# Editing a nanobody against ribosomal protein L9

The target was 50S ribosomal protein L9 from Anaerolineae, possibly a single domain of it.

Target sequence: MRGIRVTKESRKIDVVLVAARYTSKGDRVRVAKGYVRRGPIWGDLMLLPRKDLVERLKSGERIVVGEHAEVPGSFHTVAKVRLDEGRGGEKLVADGKDGVGDELGLPLY

Starting nanobody, numbered sequentially like the target: QVQLVESGGGLVQPGGSLRLSCVASGFSEDDWWTNWFRQAPGKEREFVAGVDWDLDIAYYADSVKGRFTVSRDDAKNTVYLQMNSLKPEDTGVYYCKRRDDEKWIFLWGQGTQVTVSS

Predicted starting complex, target first:
């Protein structure tokens, strides 16, 4: 994905998350693994701490849970990531997921 | 040429209301996300409210939750921020922010001043 051009299918997406680690309690994403778009190209696979994801969503960036497609620079979008409100504050939630805390449905790494 | 123009700011007493408008023109595609930010003198620009138009879900900063509401009129390419129960702490320049997918950038409007004072 490094330096690979963003495909037409992915051009509206700013961040693609492919894996995550949770805190020891399991209620919050500690860090996610993913790709950030830099104009017409994807950056390298990088770690994105929870705070960074929250700030990006509030800034209007489009974040998705995705899986690698066969074509470089293309992803199968599994779900959009949103910021939702829970009793303990803001939650990171993927479409169709719900829970007490963060719920992205991502593979652990 | 893409443009965002905020309007509707003004001077208002505490407890009052204002409705801000953000008119978009020149955009080639629908935006999935429209945001409002504000900046008080001497502070960094801060998030106020945003709407994910695909999911029809609005997000609000804790400081404005329950008092501010975002809505839109697609026919006019306009997003609104309804601000009720205004407080002096809400004083600042209010900006809308929108994505330009053709240019791969985010665009800001020029801002509209809101002043809440006795």
């Amino acid at each position: 994905m490094r330096g690979i051009r963003v495909t037409k299918e992915s051009r509206k997406i700013d961040v693609v998350l492919v894996a995550a680690r949770y805190t020891s309690k399991g209620d919050r994403v500690r860090v996610a693994k993913g790709y950030v778009r830099r104009g017409p190209i994807w950056g390298d696979l990088m770690l994105l701490p929870r705070k960074d994801l929250v700030e990006r969503l509030k800034s209007g960036e489009r974040i998705v849970v995705g899986e690698h497609a066969e074509v470089p620079g293309s992803f199968h979008t599994v779900a959009k990531v949103r910021l939702d409100e829970g009793r303990g504050g803001e939650k990171l939630v993927a479409d169709g997921k719900d829970g007490v805390g963060d719920e992205l449905g991502l593979p652990l790494y | 040429q893409v443009q965002l123009v905020e309007s509707g700011g003004g001077l208002v007493q505490p407890g009052g209301s204002l409705r801000l408008s953000c008119v978009a023109s020149g955009f080639s595609e629908d935006d999935w996300w429209t945001n409002w930010f504000r900046q008080a003198p001497g502070k960094e620009r801060e998030f106020v409210a945003g709407v994910d138009w695909d999911l029809d879900i609005a997000y609000y900063a804790d400081s404005v939750k329950g008092r501010f509401t975002v809505s839109r009129d697609d026919a006019k390419n306009t997003v609104y921020l309804q601000m009720n129960s205004l407080k002096p702490e809400d004083t600042g320049v209010y900006y809308c922010k929108r994505r330009d997918d053709e240019k791969w950038i985010f665009l800001w409007g020029q801002g509209t001043q809101v002043t809440v004072s006795s």

Every structure and binding outcome here came from a model, and none was measured.

## Design 1

The binder's glutamate 29 was changed to lysine and aspartate 31 to glutamate, both in CDR1. The predicted interface was likely worse than that of the template, the best design so far, which here was the starting nanobody. One edit reversed a charge and the other lengthened an acid, but neither design had a reliable placement on the target, so contacts offered no explanation.

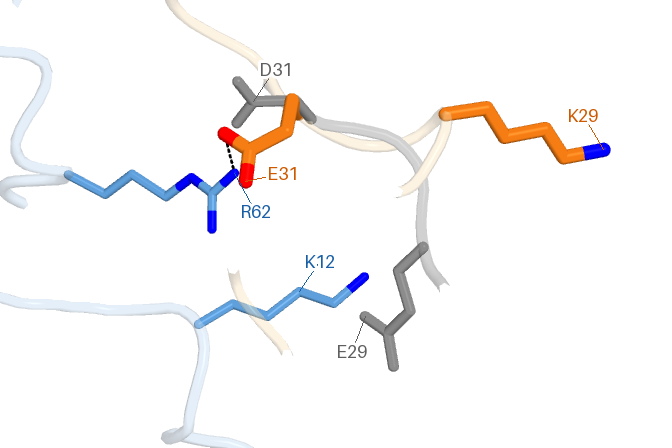
The edits at binder positions 29 and 31 with target Lys12 and Arg62, old side chains in gray, new in orange and target residues in blue. These views use one predicted model apiece and draw its polar contacts as dashes; some don't hold up in repeat predictions, and the text doesn't count them.

## Design 2

Changing aspartate 54 to leucine in CDR2 and phenylalanine 106 to tyrosine in CDR3 seemed to hurt predicted binding. The pair removed a negative charge and added a hydroxyl. With the binding position still uncertain, neither could be blamed.

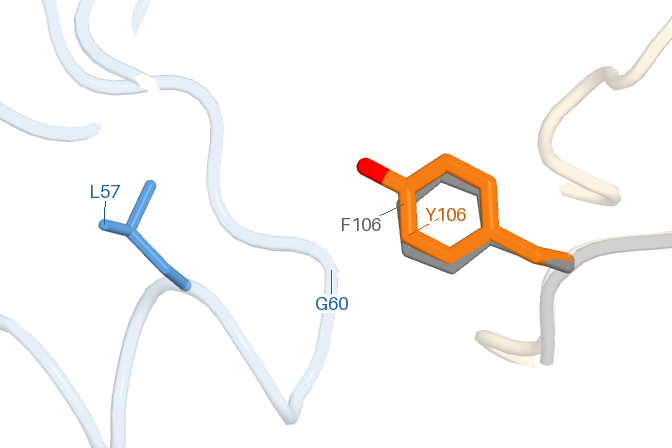
Phenylalanine 106 to tyrosine with target Leu57 and Gly60, the old binder overlaid on the new pose.

## Design 3

After aspartate 54 to glutamate and leucine 55 to phenylalanine, the modelled interface was plausibly less stable. Both CDR2 side chains grew while keeping their acidic or hydrophobic character, but no dependable contacts emerged.

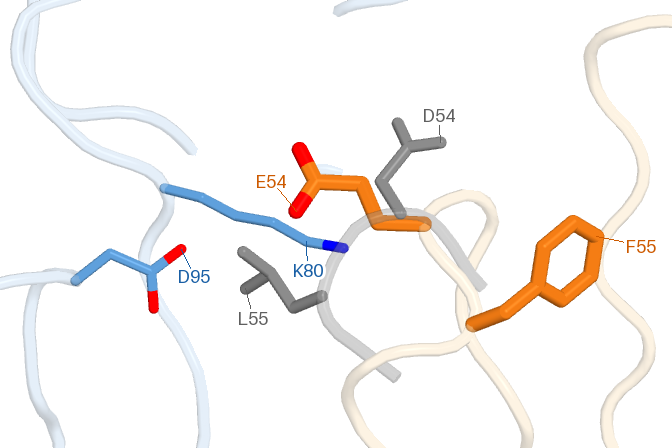
The edits at binder positions 54 and 55 with target Lys80 and Asp95, the old binder overlaid on the new pose.

## Design 4

With tryptophan 32 to arginine, leucine 55 to serine and phenylalanine 106 to tyrosine, one would expect weaker binding than with the template. Each of the three loops became more polar. The placement stayed unresolved, as did the cause.

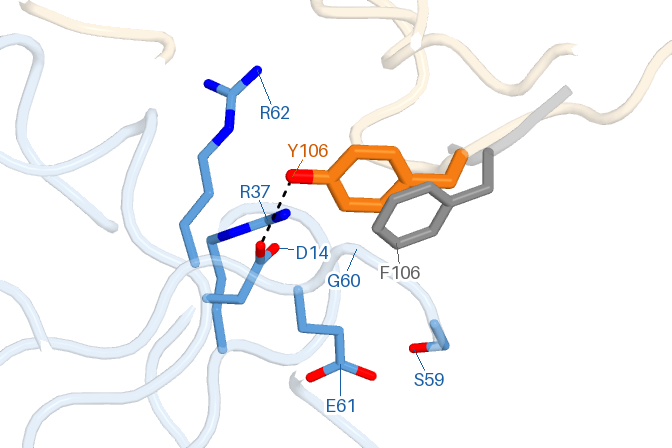
Phenylalanine 106 to tyrosine with target Asp14, Arg37 and Ser59 through Arg62.

## Design 5

Aspartate 54 to glutamate with leucine 55 to arginine gave a predicted interface likely equal to the template's, which was kept. Only position 55 differed from design 3, so arginine appeared better tolerated than phenylalanine beside Glu54. No trustworthy contacts showed why.

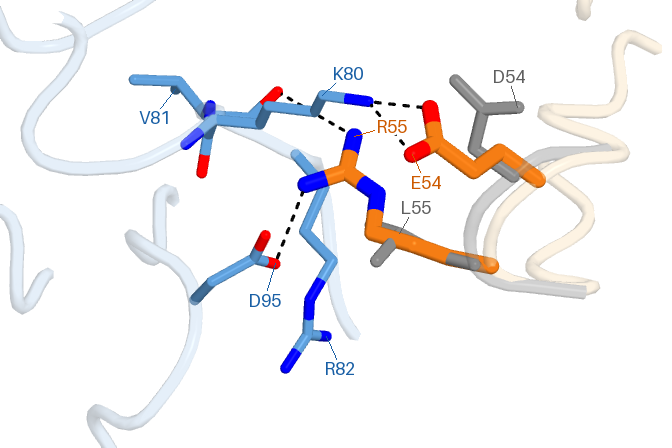
The edits at binder positions 54 and 55 with target Lys80, Val81, Arg82 and Asp95.

## Design 6

Leucine 55 to tyrosine, together with lysine 97 to histidine in CDR3, appeared to harm predicted binding. Histidine is shorter than lysine and mostly neutral, while tyrosine adds bulk. Without a settled complex, neither change could be tied to the result.

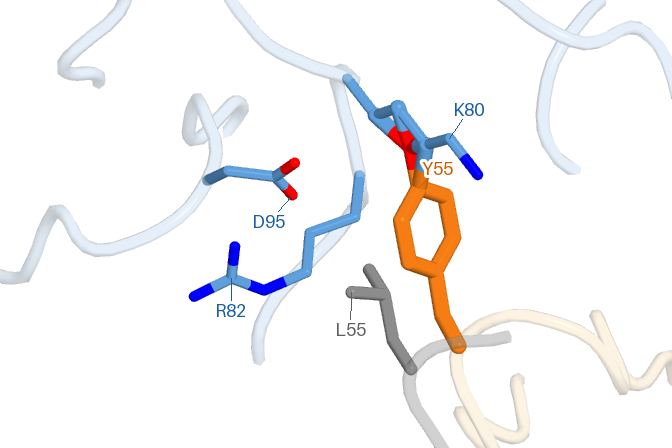
Leucine 55 to tyrosine with target Lys80, Arg82 and Asp95.

## Design 7

Aspartate 101 to lysine and glutamate 102 to methionine left a computed interface that was plausibly less stable. CDR3 lost two acids and gained a base, but where the loop met the target remained unclear.

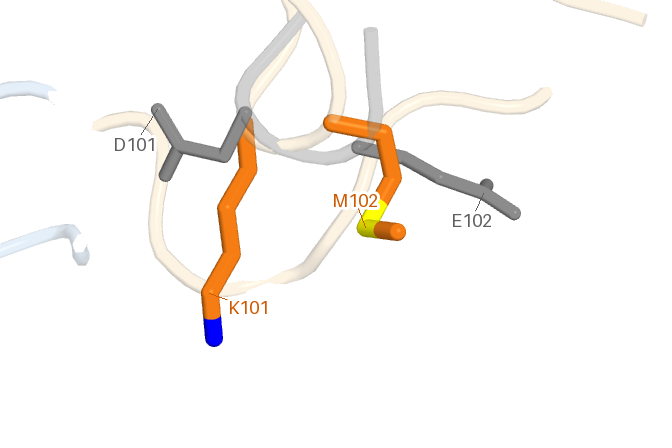
The edits at binder positions 101 and 102, the old binder overlaid on the new pose, with no target residue close enough to draw.

## Design 8

The variant with aspartate 31 to threonine and tyrosine 59 to proline was expected to bind more weakly. Proline removes a backbone hydrogen-bond donor and could have disturbed the strand at the end of CDR2, though no credible placement supported that guess. The starting nanobody remained the template.

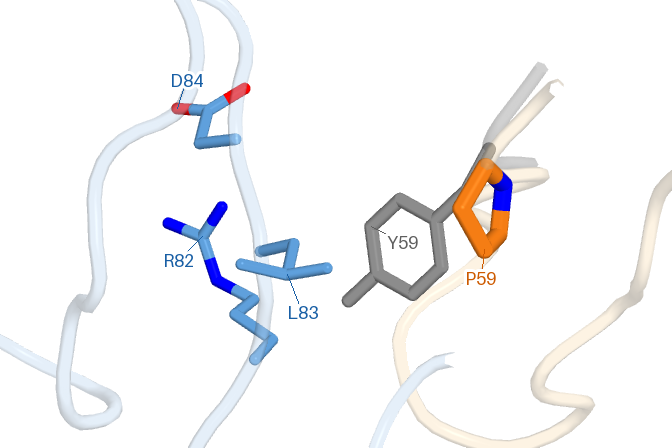
Tyrosine 59 to proline with target Arg82, Leu83 and Asp84.

## Design 9

Tryptophan 32 to tyrosine and asparagine 35 to proline, both in CDR1, gave a predicted interface likely better than the template's. The nanobody now had a defined placement. Its Tyr32 rested against target Arg62, and its Pro35 grazed target Lys58, Ser59 and Gly60.

Aromatic rings pair well with arginine's flat, charged end, and proline may have steadied the local backbone, but the two effects could not be separated. This design became the template.

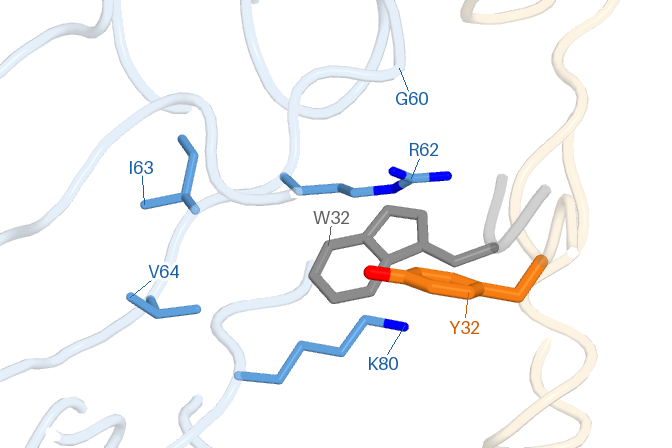
Tryptophan 32 to tyrosine with target Gly60, Arg62, Ile63, Val64 and Lys80.

## Design 10

Tryptophan 33 to proline in CDR1, with arginine 99 to lysine and isoleucine 105 to glutamate in CDR3, seemed to help predicted binding greatly. Pro33 kept Trp33's contact with target Gly60 but lost its hydrogen bond to the backbone of target Leu57. Position 105 made no lasting contact either way.

Binder Arg99 had formed a salt bridge with target Asp14 and hydrogen bonds to the backbone of target Arg11 and Lys12, but lay near the like charges of target Arg37 and Arg62. Lys99 gave up those hydrogen bonds, escaped the repulsion and bridged both target Asp14 and Glu61.

The whole binder also shifted. Its Glu29 paired with target Arg62, and its Tyr32 reached target Asp14 and Gly60, while its Tyr59, Lys97 and Asp101 each lost a contact. Better charge matching may have outweighed the losses, although no edit was isolated. All three were carried forward.

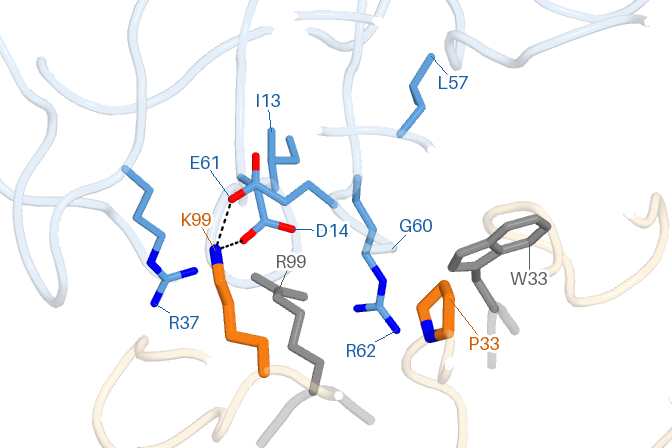
The edits at binder positions 33 and 99 with target Ile13, Asp14, Arg37, Leu57, Gly60, Glu61 and Arg62.

## Design 11

After proline 35 to glutamate and aspartate 54 to glutamate, the modelled interface was plausibly far less stable. In the template, binder Pro35 lay against target Ser59 and binder Asp54 formed a salt bridge with target Lys80. The variant could no longer be placed reliably. Since position 54 kept its charge, swapping a compact ring for a charged chain at 35 was the likelier cause, though the longer acid might also have fitted poorly.

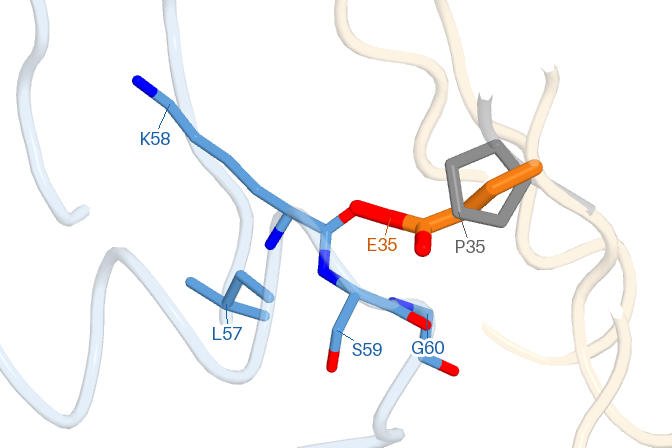
Proline 35 to glutamate with target Leu57 through Gly60.

## Design 12

With tyrosine 32 to serine and proline 33 to histidine, one would expect much weaker binding. Binder Tyr32 had nestled among target Asp14, Gly60 and Arg62, hydrogen bonding to Asp14 and the Gly60 backbone. Ser32 held no consistent contact, whereas His33 still met Gly60.

Salt bridges from binder Glu29 to target Arg62 and from binder Lys99 to target Glu61 also disappeared, and a few new contacts did not compensate. Serine was probably too short to replace the ring that had anchored this patch.

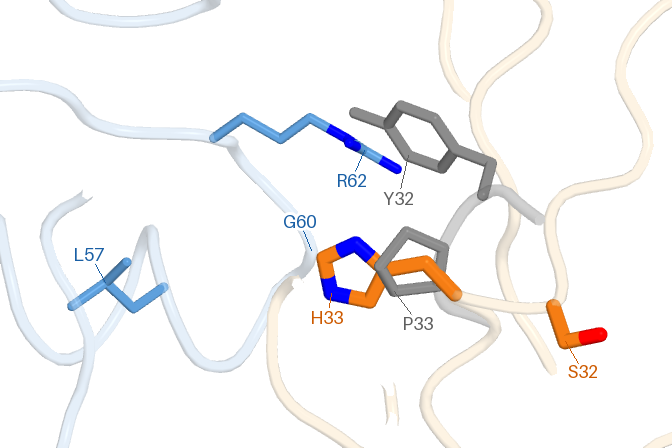
The edits at binder positions 32 and 33 with target Leu57, Gly60 and Arg62, the old binder overlaid on the new pose.

## Design 13

Tyrosine 32 to phenylalanine, tyrosine 59 to histidine and tryptophan 104 to methionine gave a predicted interface likely far worse than the template's. The defined placement was lost. Phenylalanine lacks the hydroxyl available for bonding to target Asp14, which may have mattered. However, the edits also disturbed binder Tyr59's contact with target Leu83 and binder Trp104's with target Arg37 and Gly39, so blame could not be assigned.

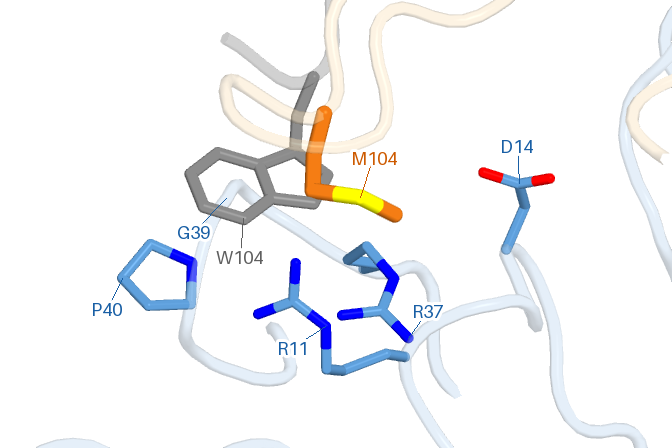
Tryptophan 104 to methionine with target Arg11, Asp14, Arg37, Gly39 and Pro40.

## Design 14

Aspartate 101 to phenylalanine and tryptophan 104 to proline, both in CDR3, appeared to help predicted binding. Binder Asp101 had lacked a steady partner. Phe101 settled against target Val6, Arg11, Arg37 and Pro40, and its backbone hydrogen bonded to Arg37. Pro104 met target Arg38 in place of Trp104's contacts with Arg37 and Gly39.

The phenyl ring probably suited the nonpolar surface of valine, proline and the arginine stems, and the smaller residue at 104 may have made room. Although binder Lys99 again approached the like charge of target Arg37, this design became the template.

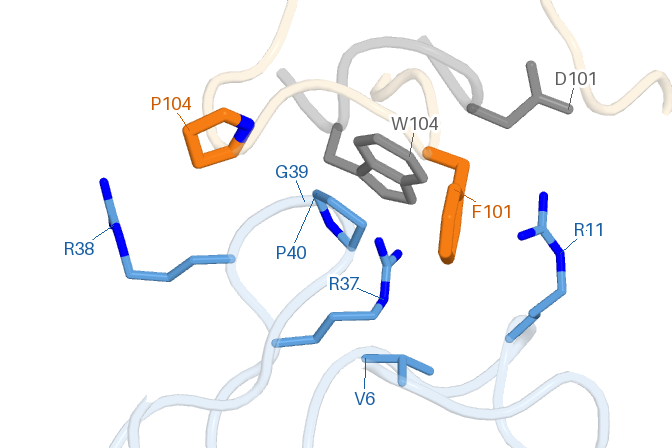
The edits at binder positions 101 and 104 with target Val6, Arg11 and Arg37 through Pro40.

## Design 15

After glutamate 29 to aspartate and lysine 103 to isoleucine, the computed interface was plausibly as stable as before. The shorter acid kept the salt bridge to target Arg62, suggesting that charge mattered more than length. Either residue at 103 only brushed target Gly39. The template stayed unchanged.

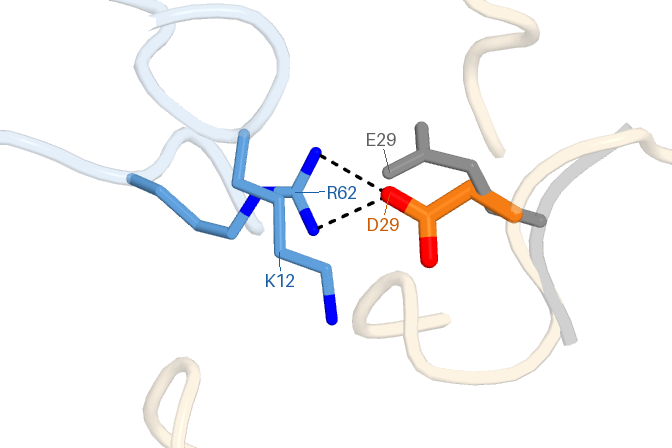
Glutamate 29 to aspartate with target Lys12 and Arg62.

## Design 16

The variant with threonine 34 to methionine, tyrosine 59 to methionine and lysine 103 to isoleucine was expected to bind about as tightly as the template. Position 34 stayed out of steady contact, and 103 still only skimmed target Gly39. Met59 lay against target Leu83 without Tyr59's hydrogen bond to its backbone, so that bond seemed dispensable. Elsewhere, binder Pro104 gained contact with target Gly39, while binder Asp62 neared the like charge of target Glu85. These edits were not kept.

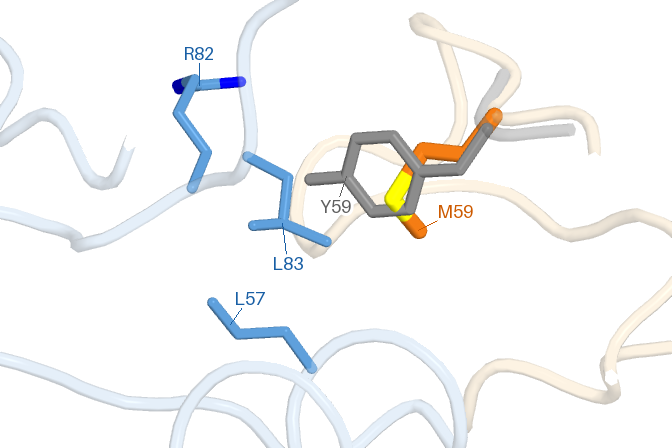
Tyrosine 59 to methionine with target Leu57, Arg82 and Leu83.

## What the predictions favored

Design 14 was the best overall, with a well-defined predicted interface far better than the start. It carried Tyr32, Pro33, Pro35, Lys99, Phe101, Pro104 and Glu105.

Final sequence: QVQLVESGGGLVQPGGSLRLSCVASGFSEDDYPTPWFRQAPGKEREFVAGVDWDLDIAYYADSVKGRFTVSRDDAKNTVYLQMNSLKPEDTGVYYCKRKDFEKPEFLWGQGTQVTVSS

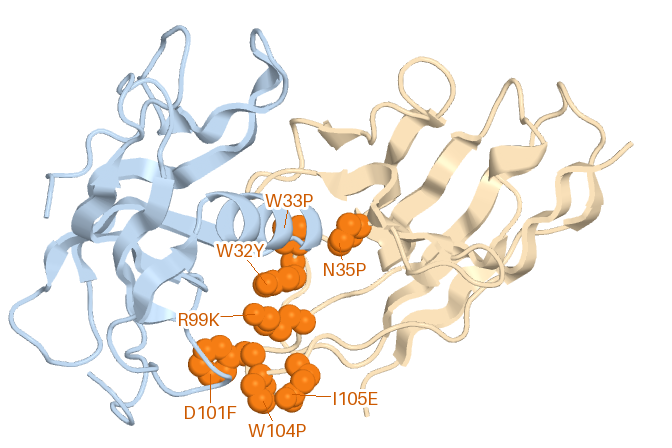
The final complex, target in pale blue and binder in pale orange, with side chains that differ from the start as orange spheres.

The predictions favored tyrosine at binder position 32 against target Asp14, Gly60 and Arg62, with compact prolines at 33 and 35 beside target Ser59 and Gly60. In CDR3 they favored lysine at 99 between target Asp14 and Glu61, and phenylalanine at 101 against target Val6, Arg11, Arg37 and Pro40, accompanied by proline at 104.

Binder acids met the target's bases: Glu29 paired with Arg62, Asp31 with Lys12, Asp52 with Arg82, and Asp54 with Lys80 and Arg82. Binder Trp53 covered target Lys12, Arg62, Val64 and Lys80, and binder Phe106 lay against target Ser59 and Glu61. Position 29 accepted either acid, 59 accepted methionine, and 34 and 103 tolerated change.

The edits to avoid were those in the largest predicted losses, above all replacing Tyr32 or putting glutamate at 35. Each came with other edits, so its individual cost remained an inference.